Q: A phenylalanine stands out among the arginines at this site on the ribonuclease P protein component.

The target sequence is: MSSAGLPREARLRRPGEFAALRNSSGRAGGRCFHLRYRDNELGGARLGLAISKRVSKRAVERNRIKRLVRESFRRVRHRLPAIDLMVMAREQAAGVPGPELLGELEALWQKLPTRTTDPAEPLKRSDGPSTIER

The starting minibinder, 73 residues long, is: SVMEETRALLNFIVNNPDLKLSKEDKEKIKSLMESIRSFVKQSSLLSEDEKQEISSKIDEIEFFGGVGDEDDQ

Predicted structure:
């Protein structure tokens, strides 16, 4: 018996874990999704999902979106730093074909900090490697 | 502006982690958020990026304010 889903250790489970994201400054977004994130001290990335019934009244559709997010996250989790993520779907996500949702999710993961030997250390990301004149 | 007001409300909720909203306050916030969503949907003055940003802030206000209807895992 094998579940293709995320392992339990990779999911946000406790109410306090979601509440901790309230004060986080990490953010990324696209047309169909937006997310918050913060560092954790647990050695691996974890995913929480927040899919409103405003996105779709149909549980089947909300579950489809959740499955796609979990599948996409599972594929990249090993490359992410130890962060907790909360992904929220926008109303625009409803009815969008899976490949398009997956494409956006993959682009969103690229906006996250990358795994290093140091815990999310330098503030290098915002400037880029060099500001060669234009 | 609607964008500035929603950002201020989110900042208030985020900056007050011990805030316990009454049921009455939660209903007022939920009603306000629905009004703002309607305004944004109908607006011809807001860009699509502005509509999206306000919608994201509303989602966060509802979630962190305890008035959302999200399925949680």
């Amino acid at each position: 018996m094998s579940s293709a889903g995320l392992p339990r250790e990779a999911r946000l489970r406790r109410p306090g874990e979601f509440a901790a994201l309230r004060n986080s400054s990490g953010r990324a977004g696209g047309r169909c999704f937006h997310l918050r994130y913060r560092d954790n001290e647990l050695g691996g990335a974890r995913l929480g999902l927040a899919i409103s019934k405003r996105v779709s009244k149909r549980a089947v559709e909300r579950n489809r979106i959740k499955r796609l997010v979990r599948e996409s996250f599972r594929r990249v989790r090993h490359r992410l730093p130890a962060i907790d993520l909360m992904v929220m779907a926008r109303e625009q996500a409803a009815g969008v074909p899976g490949p398009e949702l997956l494409g956006e999710l993959e682009a969103l993961w690229q906006k996250l900090p990358t795994r290093t030997t140091d815990p999310a250390e330098p503030l290098k990301r915002s400037d880029g490697p060099s500001t060669i004149e234009r | 502006s609607v964008m500035e007001e929603t950002r201020a409300l989110l900042n208030f909720i985020v900056n007050n982690p011990d805030l316990k909203l009454s049921k009455e306050d939660k209903e007022k916030i939920k009603s306000l958020m629905e009004s703002i969503r309607s305004f944004v949907k109908q607006s011809s003055l807001l860009s699509e990026d502005e509509k999206q940003e306000i919608s994201s802030k509303i989602d966060e206000i509802e979630f962190f304010g305890g008035v959302g209807d999200e399925d949680d895992q």

How do the two fit together?

A: All structures and binding effects here are computed predictions, and none is an experimental finding. The binder's third helix lies across the target's sheet and reaches that phenylalanine, target F18, while its tail pairs with a target strand. Each trial is compared with the parent sequence, meaning the best design so far.

Q: What does S55L/E70F do?

A: The modelled interaction gets stronger, and both substitutions enter the parent sequence. Binder F70 keeps the glutamate's contacts with target A50, I51 and S52 and adds target M88. A ring probably suits this largely nonpolar patch better than a charge. Binder position 55 has no lasting contact before or after, though its contribution cannot be separated out.

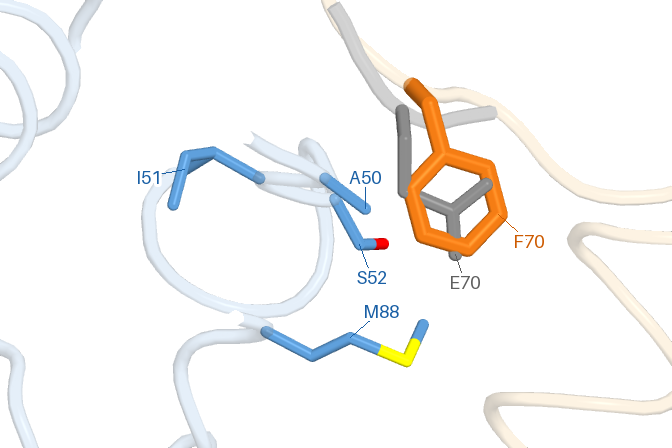
E70F, with the old side chain gray, the new one orange, and target A50, I51, S52 and M88 blue. Each close-up shows one of several predicted models, with close polar atoms joined by dashes; a bond that most other predictions lack is treated as absent in the text.

Q: How about Q52M/D72V?

A: This pair comes out ahead in the prediction and is carried forward. Binder M52 gives up a side-chain hydrogen bond to target R90, but stays against it and also reaches target G30. Binder D72 only grazes target K66, whereas V72 rests on target F18. Either added nonpolar contact could outweigh the contacts that binder Q73 loses.

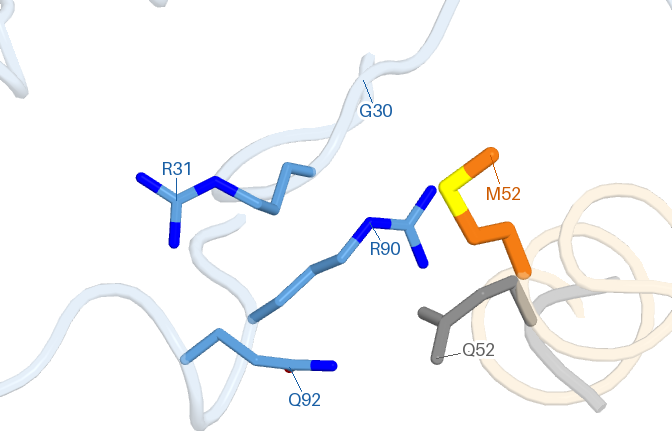
Q52M beside target G30, R31 and R90.

Q: What happens with I13D/F64A?

A: It is computed to be unfavorable. Binder D13 trades a backbone hydrogen bond to target R22 for a salt bridge. Alanine, however, cannot fill the space binder F64 occupies against target L21, R22, R36 and M86, which seems the likelier cost.

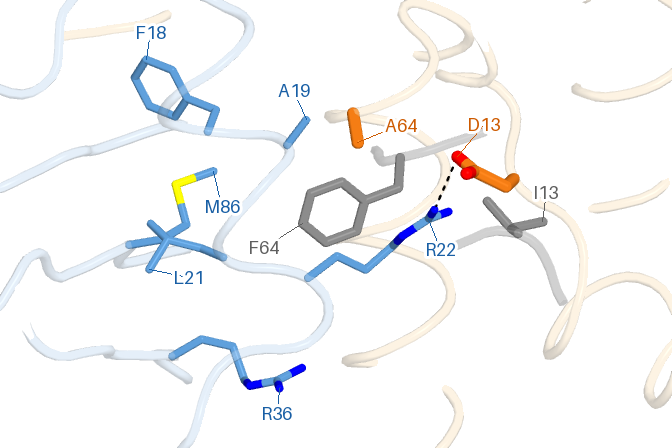
I13D/F64A near target L21, R22, R36 and M86.

Q: And M3F/D18K?

A: The modelled interaction weakens. Neither position holds a contact before or after, so there is no direct explanation. Elsewhere, binder I13 and V14 lose their hold on target R22, and binder D69 loses its salt bridge to target K53.

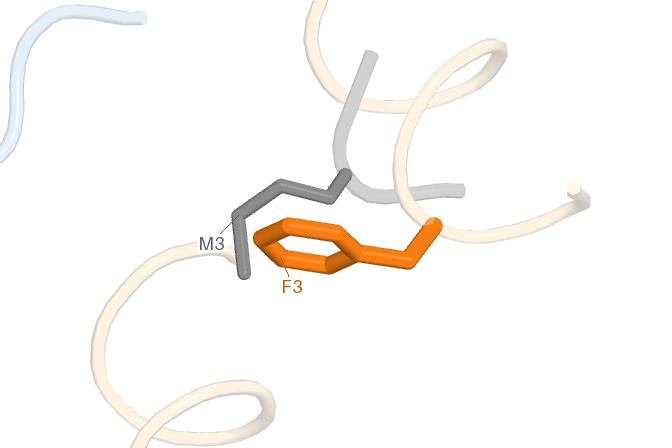
M3F, with no target residue close enough to show.

Q: Where does R37V/K41E land?

A: Far behind in the prediction. Binder V37 still touches target R54, without the arginine's like charge, but K41E turns a salt bridge with target E91 into a pairing of negative charges. That reversal plausibly does the damage, although the trial does not isolate it.

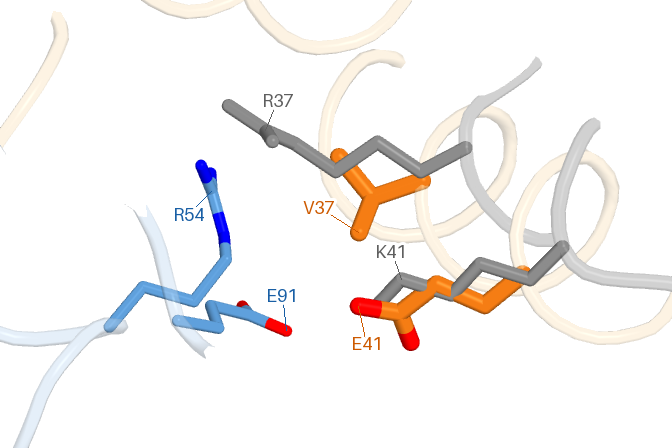
R37V/K41E with target R54 and E91.

Q: What is the effect of E53Y/F64Y?

A: The modelled interaction gets weaker. Binder position 53 goes from hardly any contact to lying against target R27. Binder Y64 hydrogen-bonds to the backbone of target F18, but leaves target L21, R36 and M86. Satisfying the hydroxyl may pull the ring out of its seat.

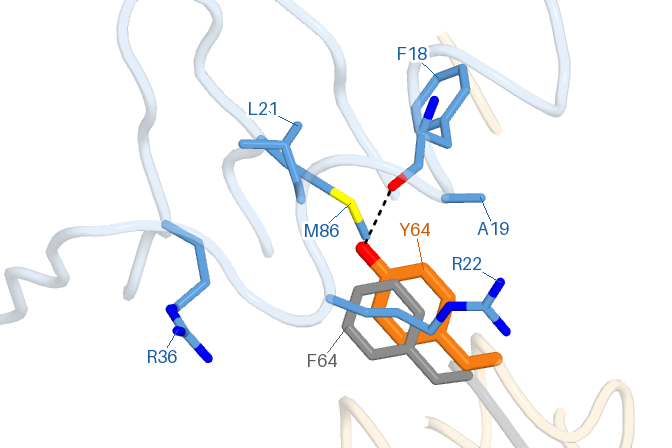
F64Y among target F18, L21, R22, R36 and M86.

Q: What about F63L alone?

A: That substitution is computed to be unfavorable. Leucine keeps the contacts with target A50, M86 and M88 but misses target F18. This suggests that the position needs the ring's reach as well as its hydrophobicity.

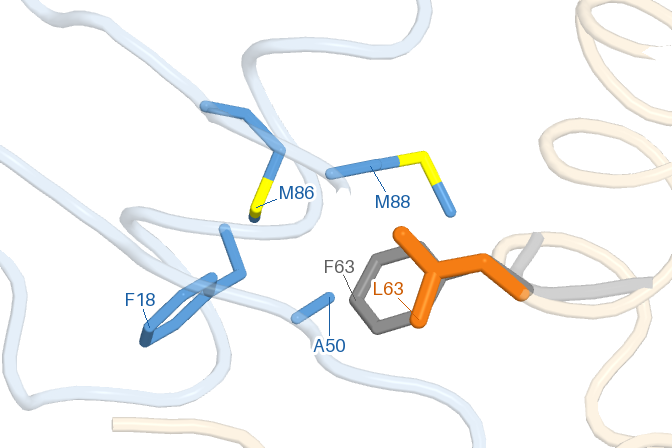
F63L against target F18, A50, M86 and M88.

Q: How does P17R/F63M fare?

A: It comes out behind in the prediction. Binder M63, like leucine, loses target F18. Binder P17 leans on target R22, while R17 merely brushes it and brings a like charge. Both substitutions may contribute.

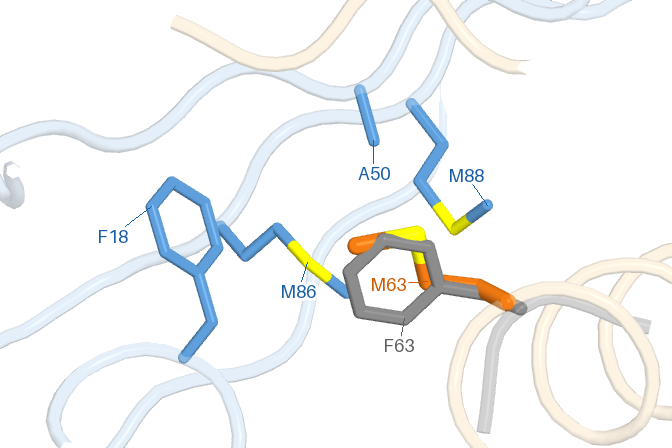
F63M against target F18, A50, M86 and M88.

Q: What does E34W give?

A: A weaker modelled interaction. Both side chains only skim target R54, so direct contacts explain little. Removing a negative charge near that arginine may matter, and binder D69 also loses its salt bridge to target K53.

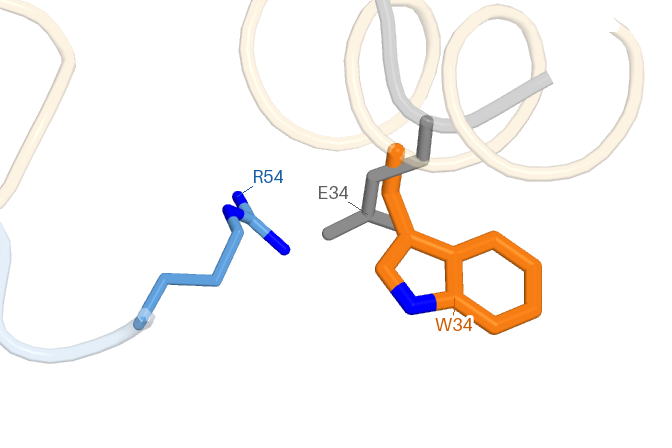
E34W near target R54.

Q: And N16R?

A: The prediction puts it behind the parent sequence. Binder N16 just reaches target R22, whereas R16 finds no stable partner, and binder I13 and V14 lose their contacts with that target arginine. Charge repulsion is a possible cause.

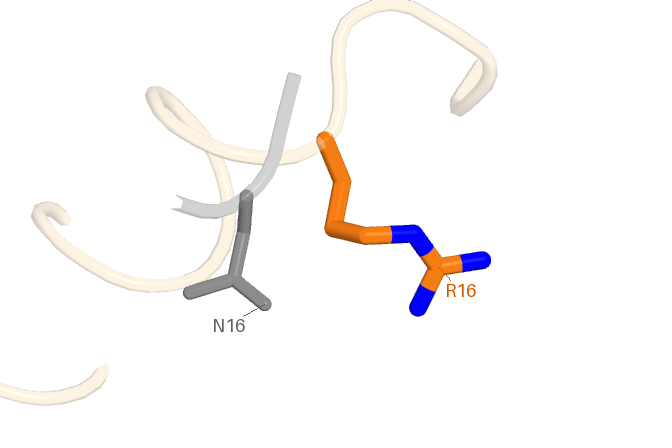
N16R, with no target residue near enough to draw.

Q: What comes of M52E/F70Y?

A: The pair is computed to be unfavorable. Binder E52 stays on target R90 but loses target G30, while binder Y70 touches the same residues as the phenylalanine. Both add polarity where shedding water may be costly, and either could be responsible.

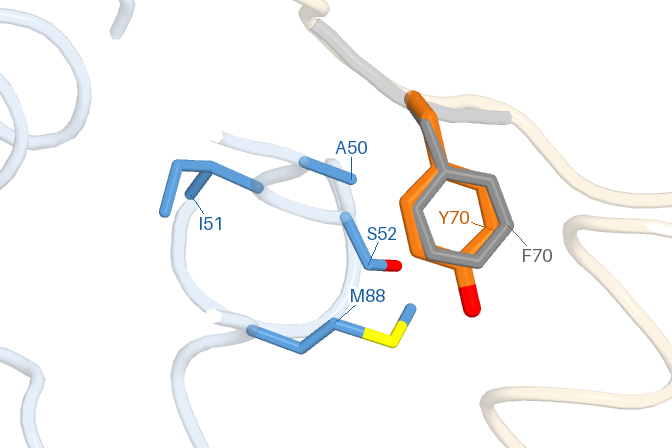
F70Y over target A50, I51, S52 and M88.

Q: How does P17A compare?

A: The modelled interaction is weaker. Alanine offers target R22 a backbone hydrogen bond in place of the proline's packing, and the contacts from binder I13 and V14 disappear. Proline's rigid ring may hold this loop in shape.

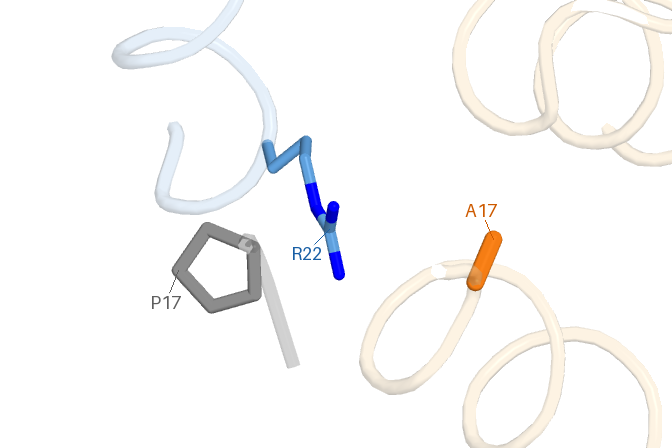
P17A beside target R22, with the old binder overlaid on the new pose.

Q: What about I13D/S56Q?

A: It comes out far behind in the prediction. Binder D13 loses the backbone hydrogen bond to target R22 and this time forms no salt bridge. Binder Q56 keeps serine's contacts with target H34 and R90, but nearby binder D59 no longer sits against target H34 and M88. Glutamine may crowd the helix, though the substitutions cannot be judged separately.

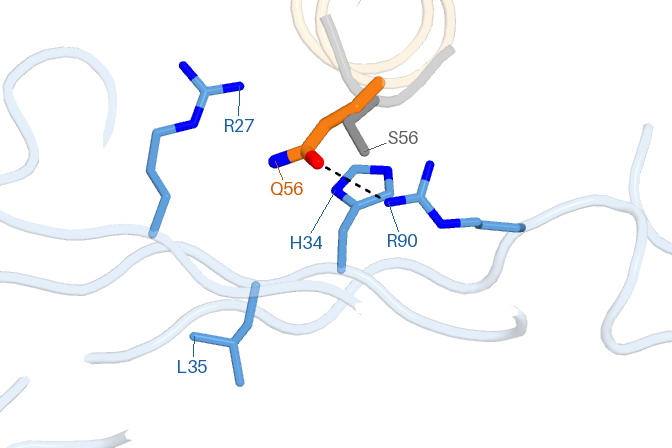
S56Q near target R27, H34 and R90.

Q: What happens with K57M?

A: It is computed to be favorable and joins the parent sequence. Binder K57 puts a positive charge close to target R27, whereas methionine is neutral and scarcely touches it. Relief of repulsion is the likely reason. Binder R37 also gains a salt bridge to target E91.

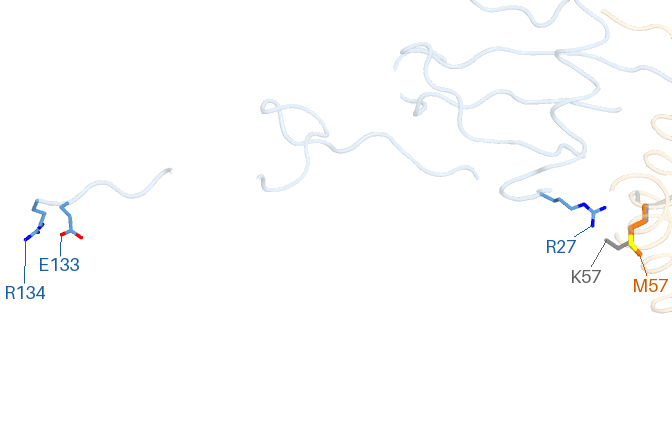
K57M near target R27, E133 and R134.

Q: And M52Y/M57D?

A: The prediction is about level, so the parent sequence stays. Binder Y52 keeps target R90 and exchanges target G30 for R31, while binder D57 turns a glancing contact with target R27 into a salt bridge. Perhaps removing the lysine is what matters most, or these substitutions offset each other.

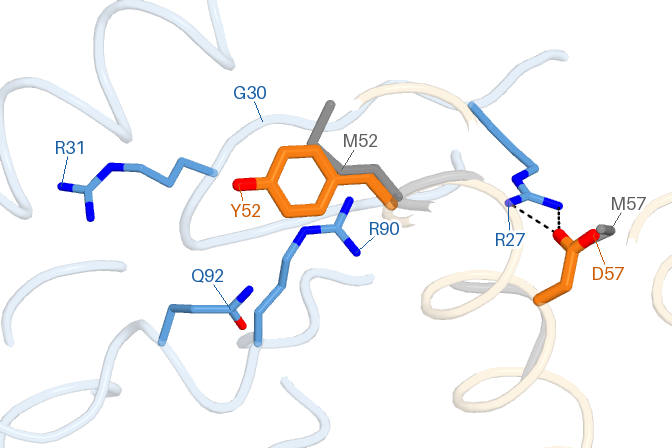
M52Y/M57D with target R27, G30, R31 and R90.

Q: What does V72I do?

A: The modelled interaction is essentially unchanged, and valine is retained. Both side chains rest on target F18, so the extra carbon appears to add little.

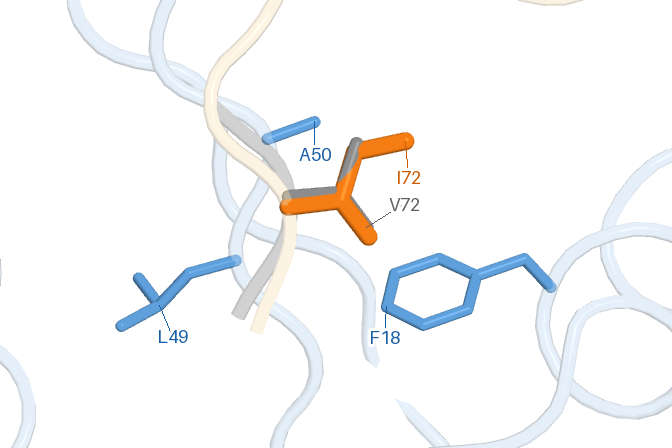
V72I beside target F18, L49 and A50.

Q: Which design is best overall?

A: The one carrying Q52M/S55L/K57M/E70F/D72V. It comes out far ahead of the start in the prediction, and its interface is modelled with confidence.

Its sequence is: SVMEETRALLNFIVNNPDLKLSKEDKEKIKSLMESIRSFVKQSSLLSEDEKMEILSMIDEIEFFGGVGDFDVQ

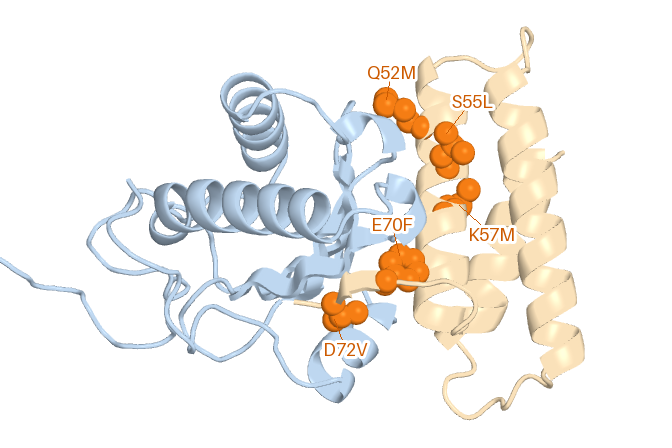
The final complex, with the target pale blue, the binder pale orange and the substituted side chains as orange spheres.

Q: So what does this target want from a binder?

A: The predictions favor a nonpolar core. Binder F63 spans target F18, A50, M86 and M88, binder F64 lies against target L21, R22 and M86, and binder F70 covers the target strand around I51. Valine or isoleucine suits binder position 72, beside target F18.

Around that core, they favor methionine, or possibly tyrosine, at binder position 52, proline at 17, no positive charge at 57 and, less certainly, a small serine at 56. The best model also pairs opposite charges: binder K41 with target E91, and binder E60, E62, D69 and D71 with target arginines and lysines.

They argue against shrinking binder F63 or F64 and against adding positive charge near target R22 or R27. On the evidence of paired substitutions only, they also disfavor tyrosine at binder position 64 or 70, aspartate at 13 and charge reversal at 41.